Nanobody design against a bacterial DUF4402 domain-containing protein

Target sequence: MGSVIIALIQGGPASGVDLSIIETVALDFGAIIDDDGVVVLGLADAITADPAGIHVGGAVFTGQYTISGDPFAAFSLSIVGSTAAGLTIDTFTTSEGVPPLLSVALNGGGELDLRLGATLTIDSGVAAPGLDQLLSYVITIDYN

Starting nanobody, numbered sequentially along the chain: EVQLVESGGGLVQAGGSLRLSCVASGINVENSVLAWYRQPPGNERDWVATIASGKTFYADSVKGRFTVSRDNAKNTLYLQMNSLEPEDTATYYCWDMQLDIWGQGTLVTVSS

All structures and binding outcomes here were computed, and none was measured.

The first variant, G54T+K55L+F57V in CDR2, was predicted to stabilize binding. Binder G54 had made no steady contact, whereas threonine lay against target T88 and hydrogen-bonded to it. K55 had only grazed the target, but leucine packed on target D36, T121 and D123. The smaller V57 kept target D36 and G37 while giving up V38 and T121. In CDR3, binder Q98 traded a hydrogen bond to target T119 for one to the backbone of F92. Closer packing at 54 and 55 may have outweighed the lost ring, though no edit could be credited alone. The variant became the template, the design on which further edits were made.

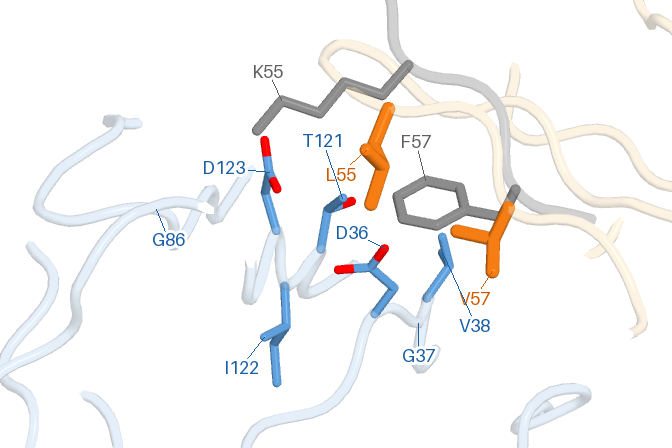
F57V and K55L near target D36, G37, V38, T121 and D123, with old side chains in gray, new ones in orange and target residues in blue. Here and below, any dashes link polar atoms that lie close in one sampled model; the description keeps to bonds found in a majority of the models.

N31S+A52S appeared to leave predicted affinity higher. Binder position 31, in CDR1, only brushed target T91 with either residue. In CDR2, serine kept the contact that A52 had made with target V38 and added packing and a hydrogen bond to target T121. A small hydroxyl meeting a threonine on a target strand seemed the likelier source of the gain, although the edits were not separated. Both were carried forward.

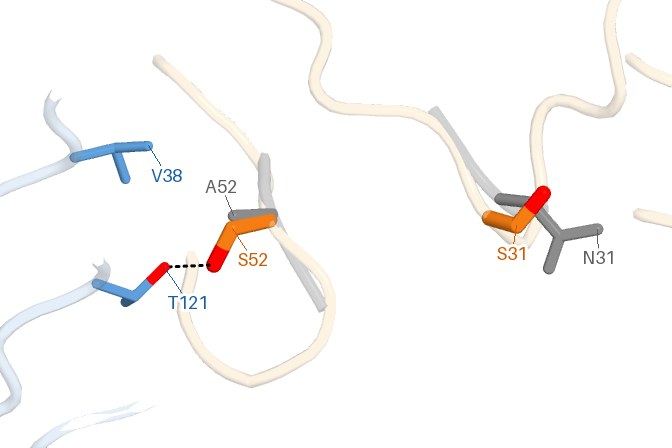
A52S and N31S, with target V38 and T121.

Checked in silico, S53T looked about even with the template. Binder S53 hydrogen-bonded to target D90, and threonine kept that bond while adding some packing on the same aspartate. The shared hydroxyl was presumably what mattered, with the extra methyl bringing no clear benefit. The template kept serine.

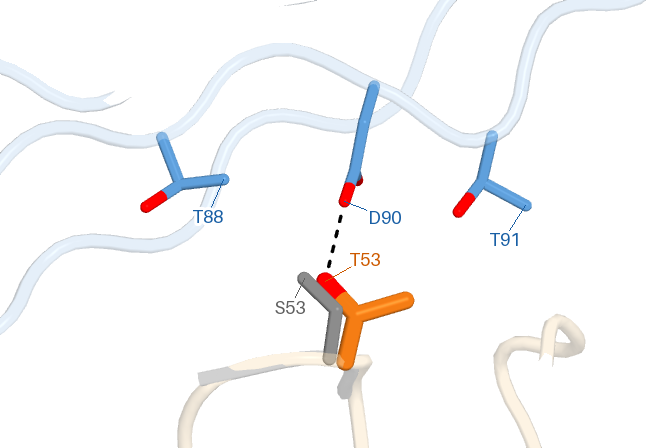
S53T beside target T88, D90 and T91.

With S31D+S52P+V57T, modelled binding was greatly diminished. Binder position 31 still just grazed target T91. Proline at 52 packed on target V38 and T121 but had no hydroxyl for the hydrogen bond, and the more polar T57 held target D36 while losing G37. Binder T54 also lost its bond to target T88, and binder M97 its contact with target V38. These scattered losses suggested a poorer overall seating, without singling out an edit. The variant was dropped.

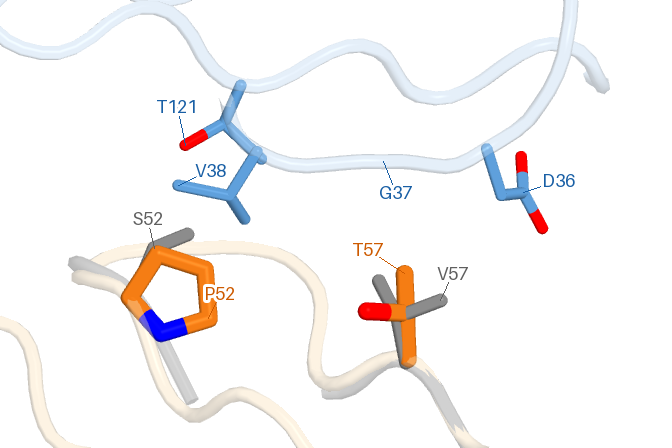
V57T and S52P, with target D36, G37, V38 and T121.

S52G+T54D, compared with the template, was predicted to reduce affinity sharply. No reliable pose emerged, so only the old contacts could inform an explanation. The edits removed the binder hydroxyls that had bonded to target T121 and T88. Glycine may also have loosened CDR2, and aspartate brought a negative charge toward a face already carrying target D90 and D123. Neither edit was kept.

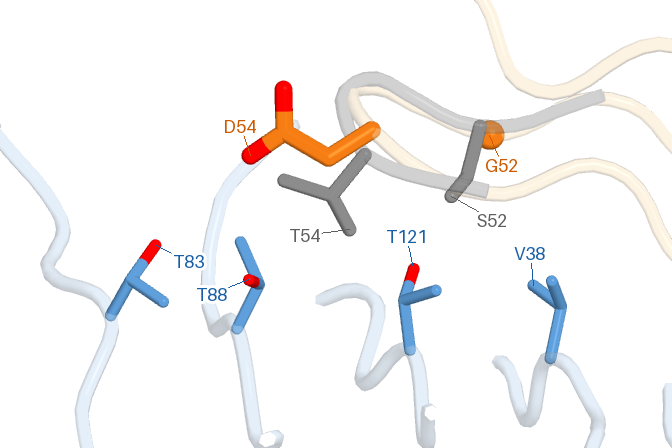
S52G and T54D, with target V38, T83, T88 and T121.

The verdict on L55F was strongly destabilizing for predicted binding. Binder L55 had fitted against target D36, T121 and D123, but with phenylalanine the complex could not be modelled with confidence. Since this was a single edit, hydrophobicity alone was evidently not enough at 55. A broad, rigid ring probably suited the space less well than a branched aliphatic chain. Leucine stayed.

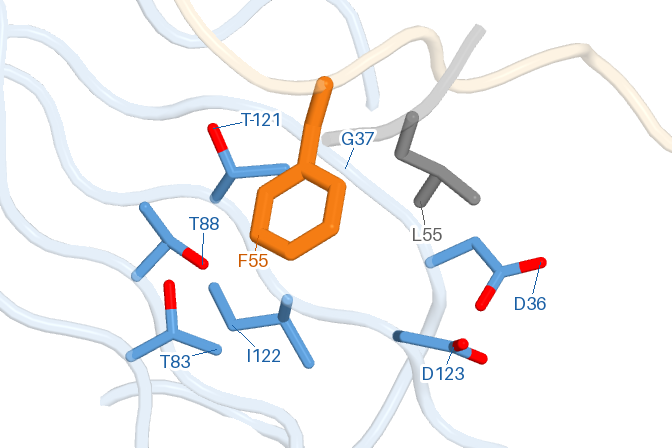
L55F among target D36, G37, T121, I122 and D123.

S53F+L55I seemed to leave computed affinity far lower. The variant had no trustworthy pose. Phenylalanine replaced the binder hydroxyl that had bonded to target D90 with a bulky group unable to make that bond, while isoleucine changed the branching of the side chain that had lain on target D36, T121 and D123. The first was the more drastic chemical change, but this variant alone could not assign blame. It was set aside.

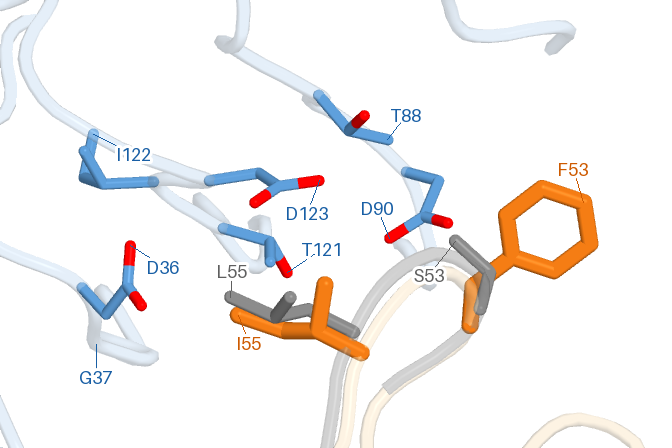
L55I and S53F, with target D36, T88, D90, T121 and D123.

In silico, T50M+Q98Y looked like a major downgrade. Binder T50, in CDR2, had packed on target V38, while binder Q98 had rested on target T91 and T93 and bonded to the T91 backbone. Both replacements were larger, so crowding at either site was plausible, but the lack of a dependable pose left that untested. The template was unchanged.

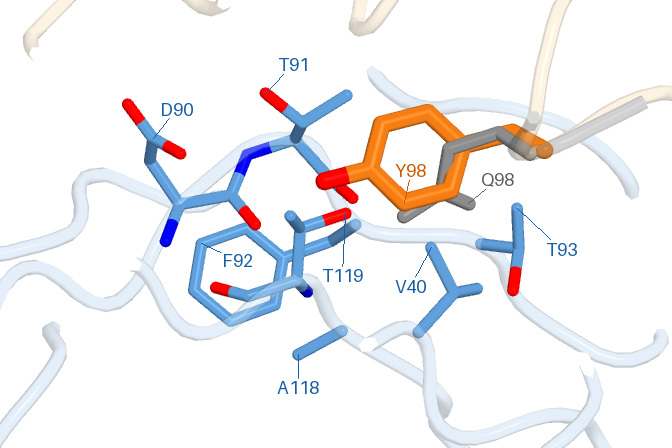
Q98Y laid onto the earlier design's pose, near target V40, T91, F92, T93 and T119.

V33Y was examined next, and predicted binding was much weakened by it. In CDR1, binder V33 had packed on target T91 and T119. Tyrosine kept those contacts, reached target V38 and D90, and hydrogen-bonded to D90 and T121. However, binder S52 lost both its packing on target V38 and its bond to T121, and binder T54 lost its bond to target T88. The large ring apparently made its contacts by intruding on the surface that CDR2 had used, so a better-connected residue gave a poorer interface. Valine was retained.

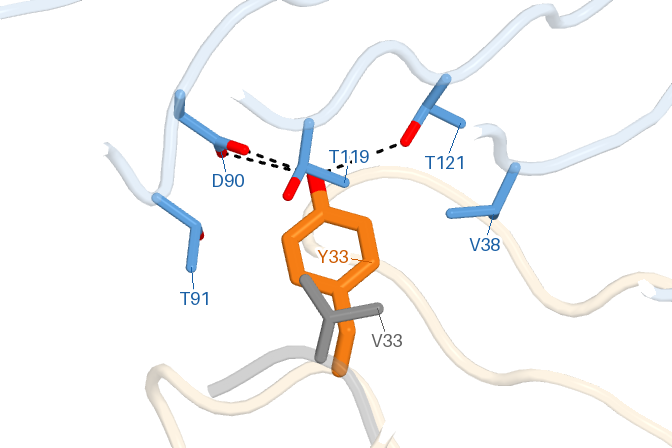
V33Y against target V38, D90, T91, T119 and T121.

Relative to the template, L99F in CDR3 was expected to reduce affinity. Binder L99 had hardly reached target V98, a loop residue, and phenylalanine packed against it. Meanwhile binder M97 lost its contact with target V38. A gain at the margin may have cost a more useful contact near the center, and the edit was not adopted.

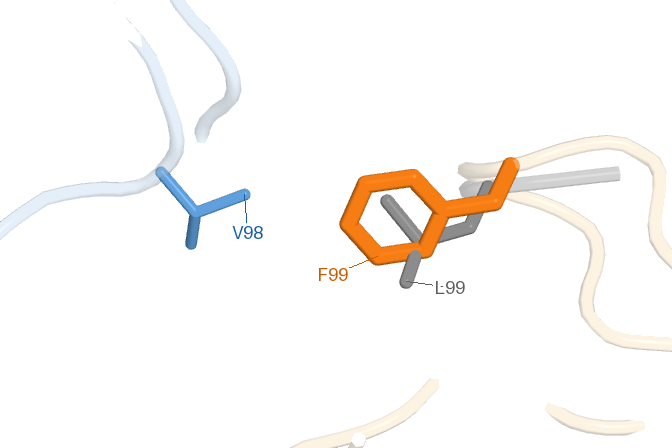
L99F next to target V98.

S53P+L99M was judged highly destabilizing for modelled binding. No convincing pose was found. Proline removed the binder hydroxyl that had bonded to target D90 and would have constrained the CDR2 backbone, while methionine replaced a leucine that only skimmed target V98. The old contacts made S53P the likelier cause, though L99M was not tested alone. Both were discarded.

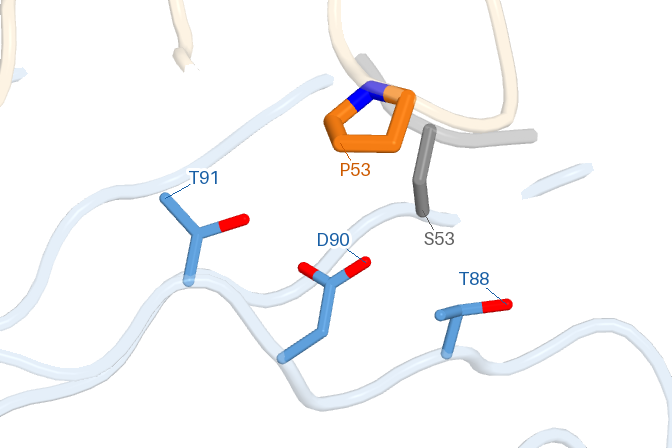
S53P, with target T88, D90 and T91.

Q98P appeared to raise predicted affinity. Binder Q98 had bonded to the backbone of target T91 and packed on T91 and T93. Proline gave up the bond and the T93 contact, stayed on T91 and gained target V40. Its compact nonpolar ring plausibly suited the valine, which binder M97 also touched, and it may have steadied CDR3. The glutamine's hydrogen bond was evidently dispensable. This variant became the template.

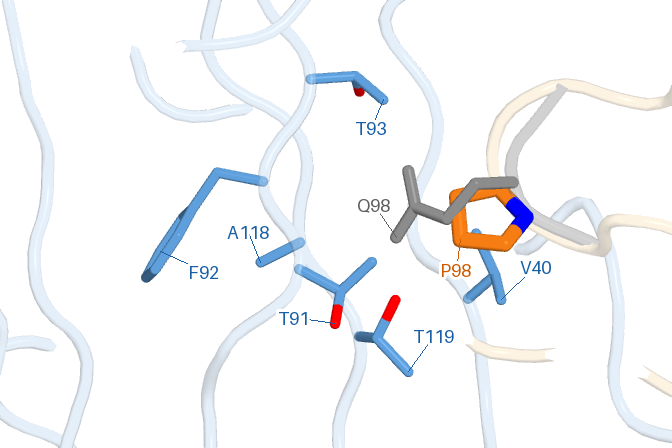
Q98P near target V40, T91, F92, T93 and T119.

Tested computationally, L55W looked like a severe step down. Replacing the binder leucine that lay on target D36, T121 and D123 with the still larger indole left no credible pose. Together with L55F, this suggested that the site could not accommodate an aromatic ring. Leucine again stayed.

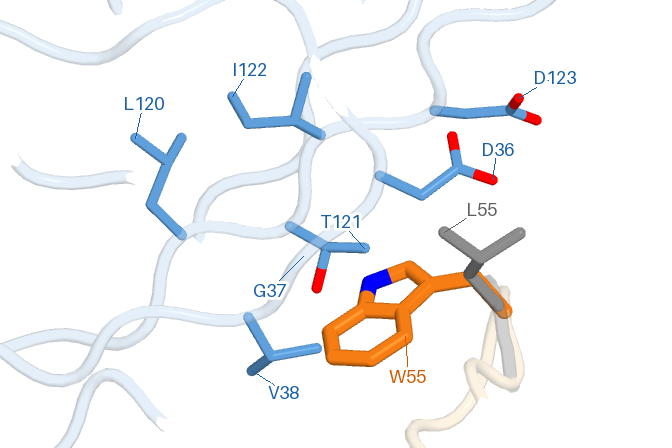
L55W laid onto the earlier design's pose, near target D36, V38, T121, I122 and D123.

Under S52F+L55H+P98L, computed binding fell steeply. The complex could not be placed with confidence. Phenylalanine put bulk where binder S52 had fitted against target V38 and bonded to T121, histidine brought another aromatic ring to 55, and leucine replaced the proline on target V40 and T91. Any of these could have contributed, and none was carried forward.

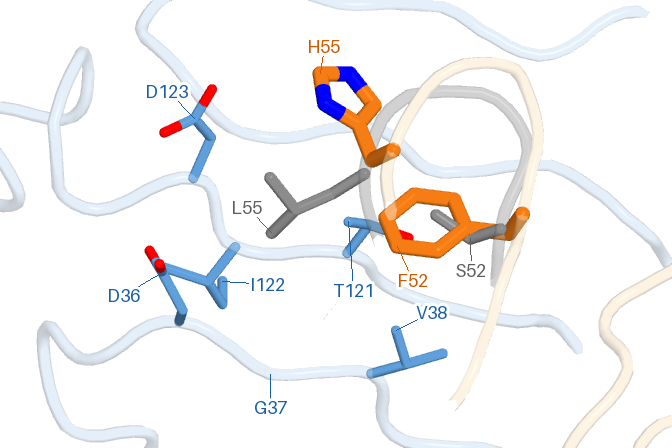
S52F and L55H laid onto the earlier design's pose, with target D36, V38, T121 and D123.

L55I, compared with the template, was predicted to roughly preserve affinity. Isoleucine packed on target D36, T121 and D123 just as leucine had. Binder S52 lost its contact with target V38 and binder T54 its bond to target T88, so neither seemed essential. This tolerance also pointed to S53F as the main problem in S53F+L55I, although that variant had been built before Q98P. The template kept leucine.

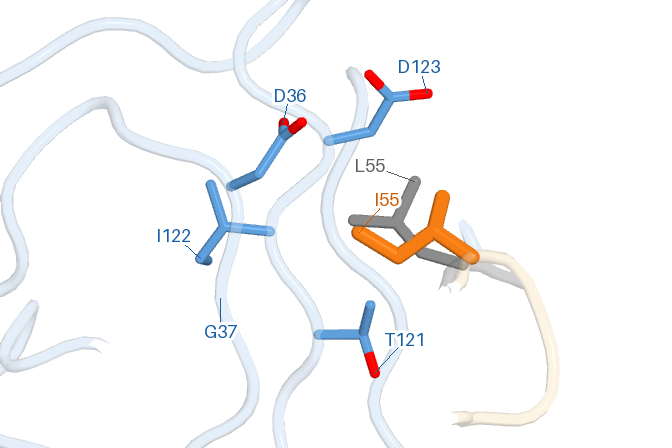
L55I against target D36, G37, T121, I122 and D123.

The call on L55A+V57K was heavily destabilizing for predicted binding. Alanine at binder position 55 lost target D36 and D123 and made only glancing contact with T121. Lysine at 57 kept the packing on target D36 and G37, formed salt bridges with D36 and D123, and bonded to the backbone of target I122. Binder T54 lost its bond to target T88. Exposed salt bridges often return little once the cost of shedding water is paid, and these may have failed to offset the missing leucine. The edits were not separated, and neither was kept.

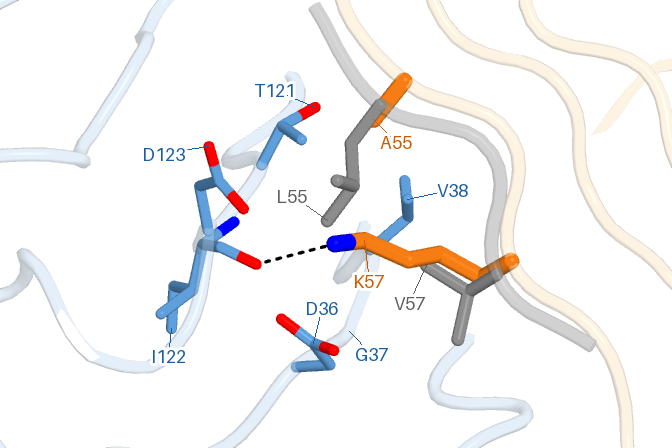
V57K and L55A, with target D36, G37, T121, I122 and D123.

The best design overall was therefore the Q98P template, which carried N31S+A52S+G54T+K55L+F57V+Q98P. It was predicted to bind far better than the starting nanobody, with a confidently modelled interface.

Final sequence: EVQLVESGGGLVQAGGSLRLSCVASGINVESSVLAWYRQPPGNERDWVATISSTLTVYADSVKGRFTVSRDNAKNTLYLQMNSLEPEDTATYYCWDMPLDIWGQGTLVTVSS

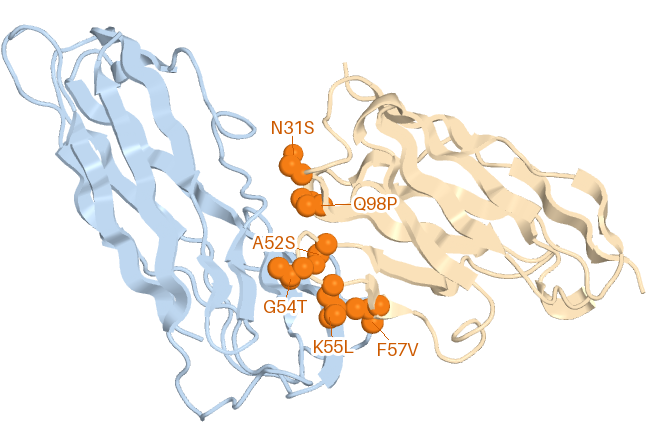
The whole final complex, with the target in pale blue, the binder in pale orange and side chains that differ from the start as orange spheres.

Overall, the predictions favored small hydroxyl-bearing and aliphatic side chains fitted closely to the target's strands. In CDR2, that meant serine at 52 against target V38 and T121, serine or threonine at 53 for target D90, and leucine or isoleucine at 55 across target D36, T121 and D123. Binder T54 on target T88 and binder V57 on target D36 and G37 belonged to the favored set, though neither was tested alone. Valine was preferred to tyrosine at binder position 33, over target T91 and T119, and proline to glutamine at binder position 98, against target V40 and T91.

The rest of the modelled interface came from binder T50 on target V38, framework W47 on target P51 and A52, binder W95 on target A49, and binder M97 across target V38, V40, A49 and P51. The last three were never edited, so their tolerance remained unknown.

The predictions argued most clearly against aromatic rings at binder positions 33 and 55, and less strongly against phenylalanine at 99. Variants that removed the hydroxyl at 52 or 53, or shrank 55 to alanine, also fared badly, though always alongside other edits. New hydrogen bonds or salt bridges were not enough when neighboring contacts were lost, so the predictions favored keeping the close fit of CDR2 over reaching for more of the target.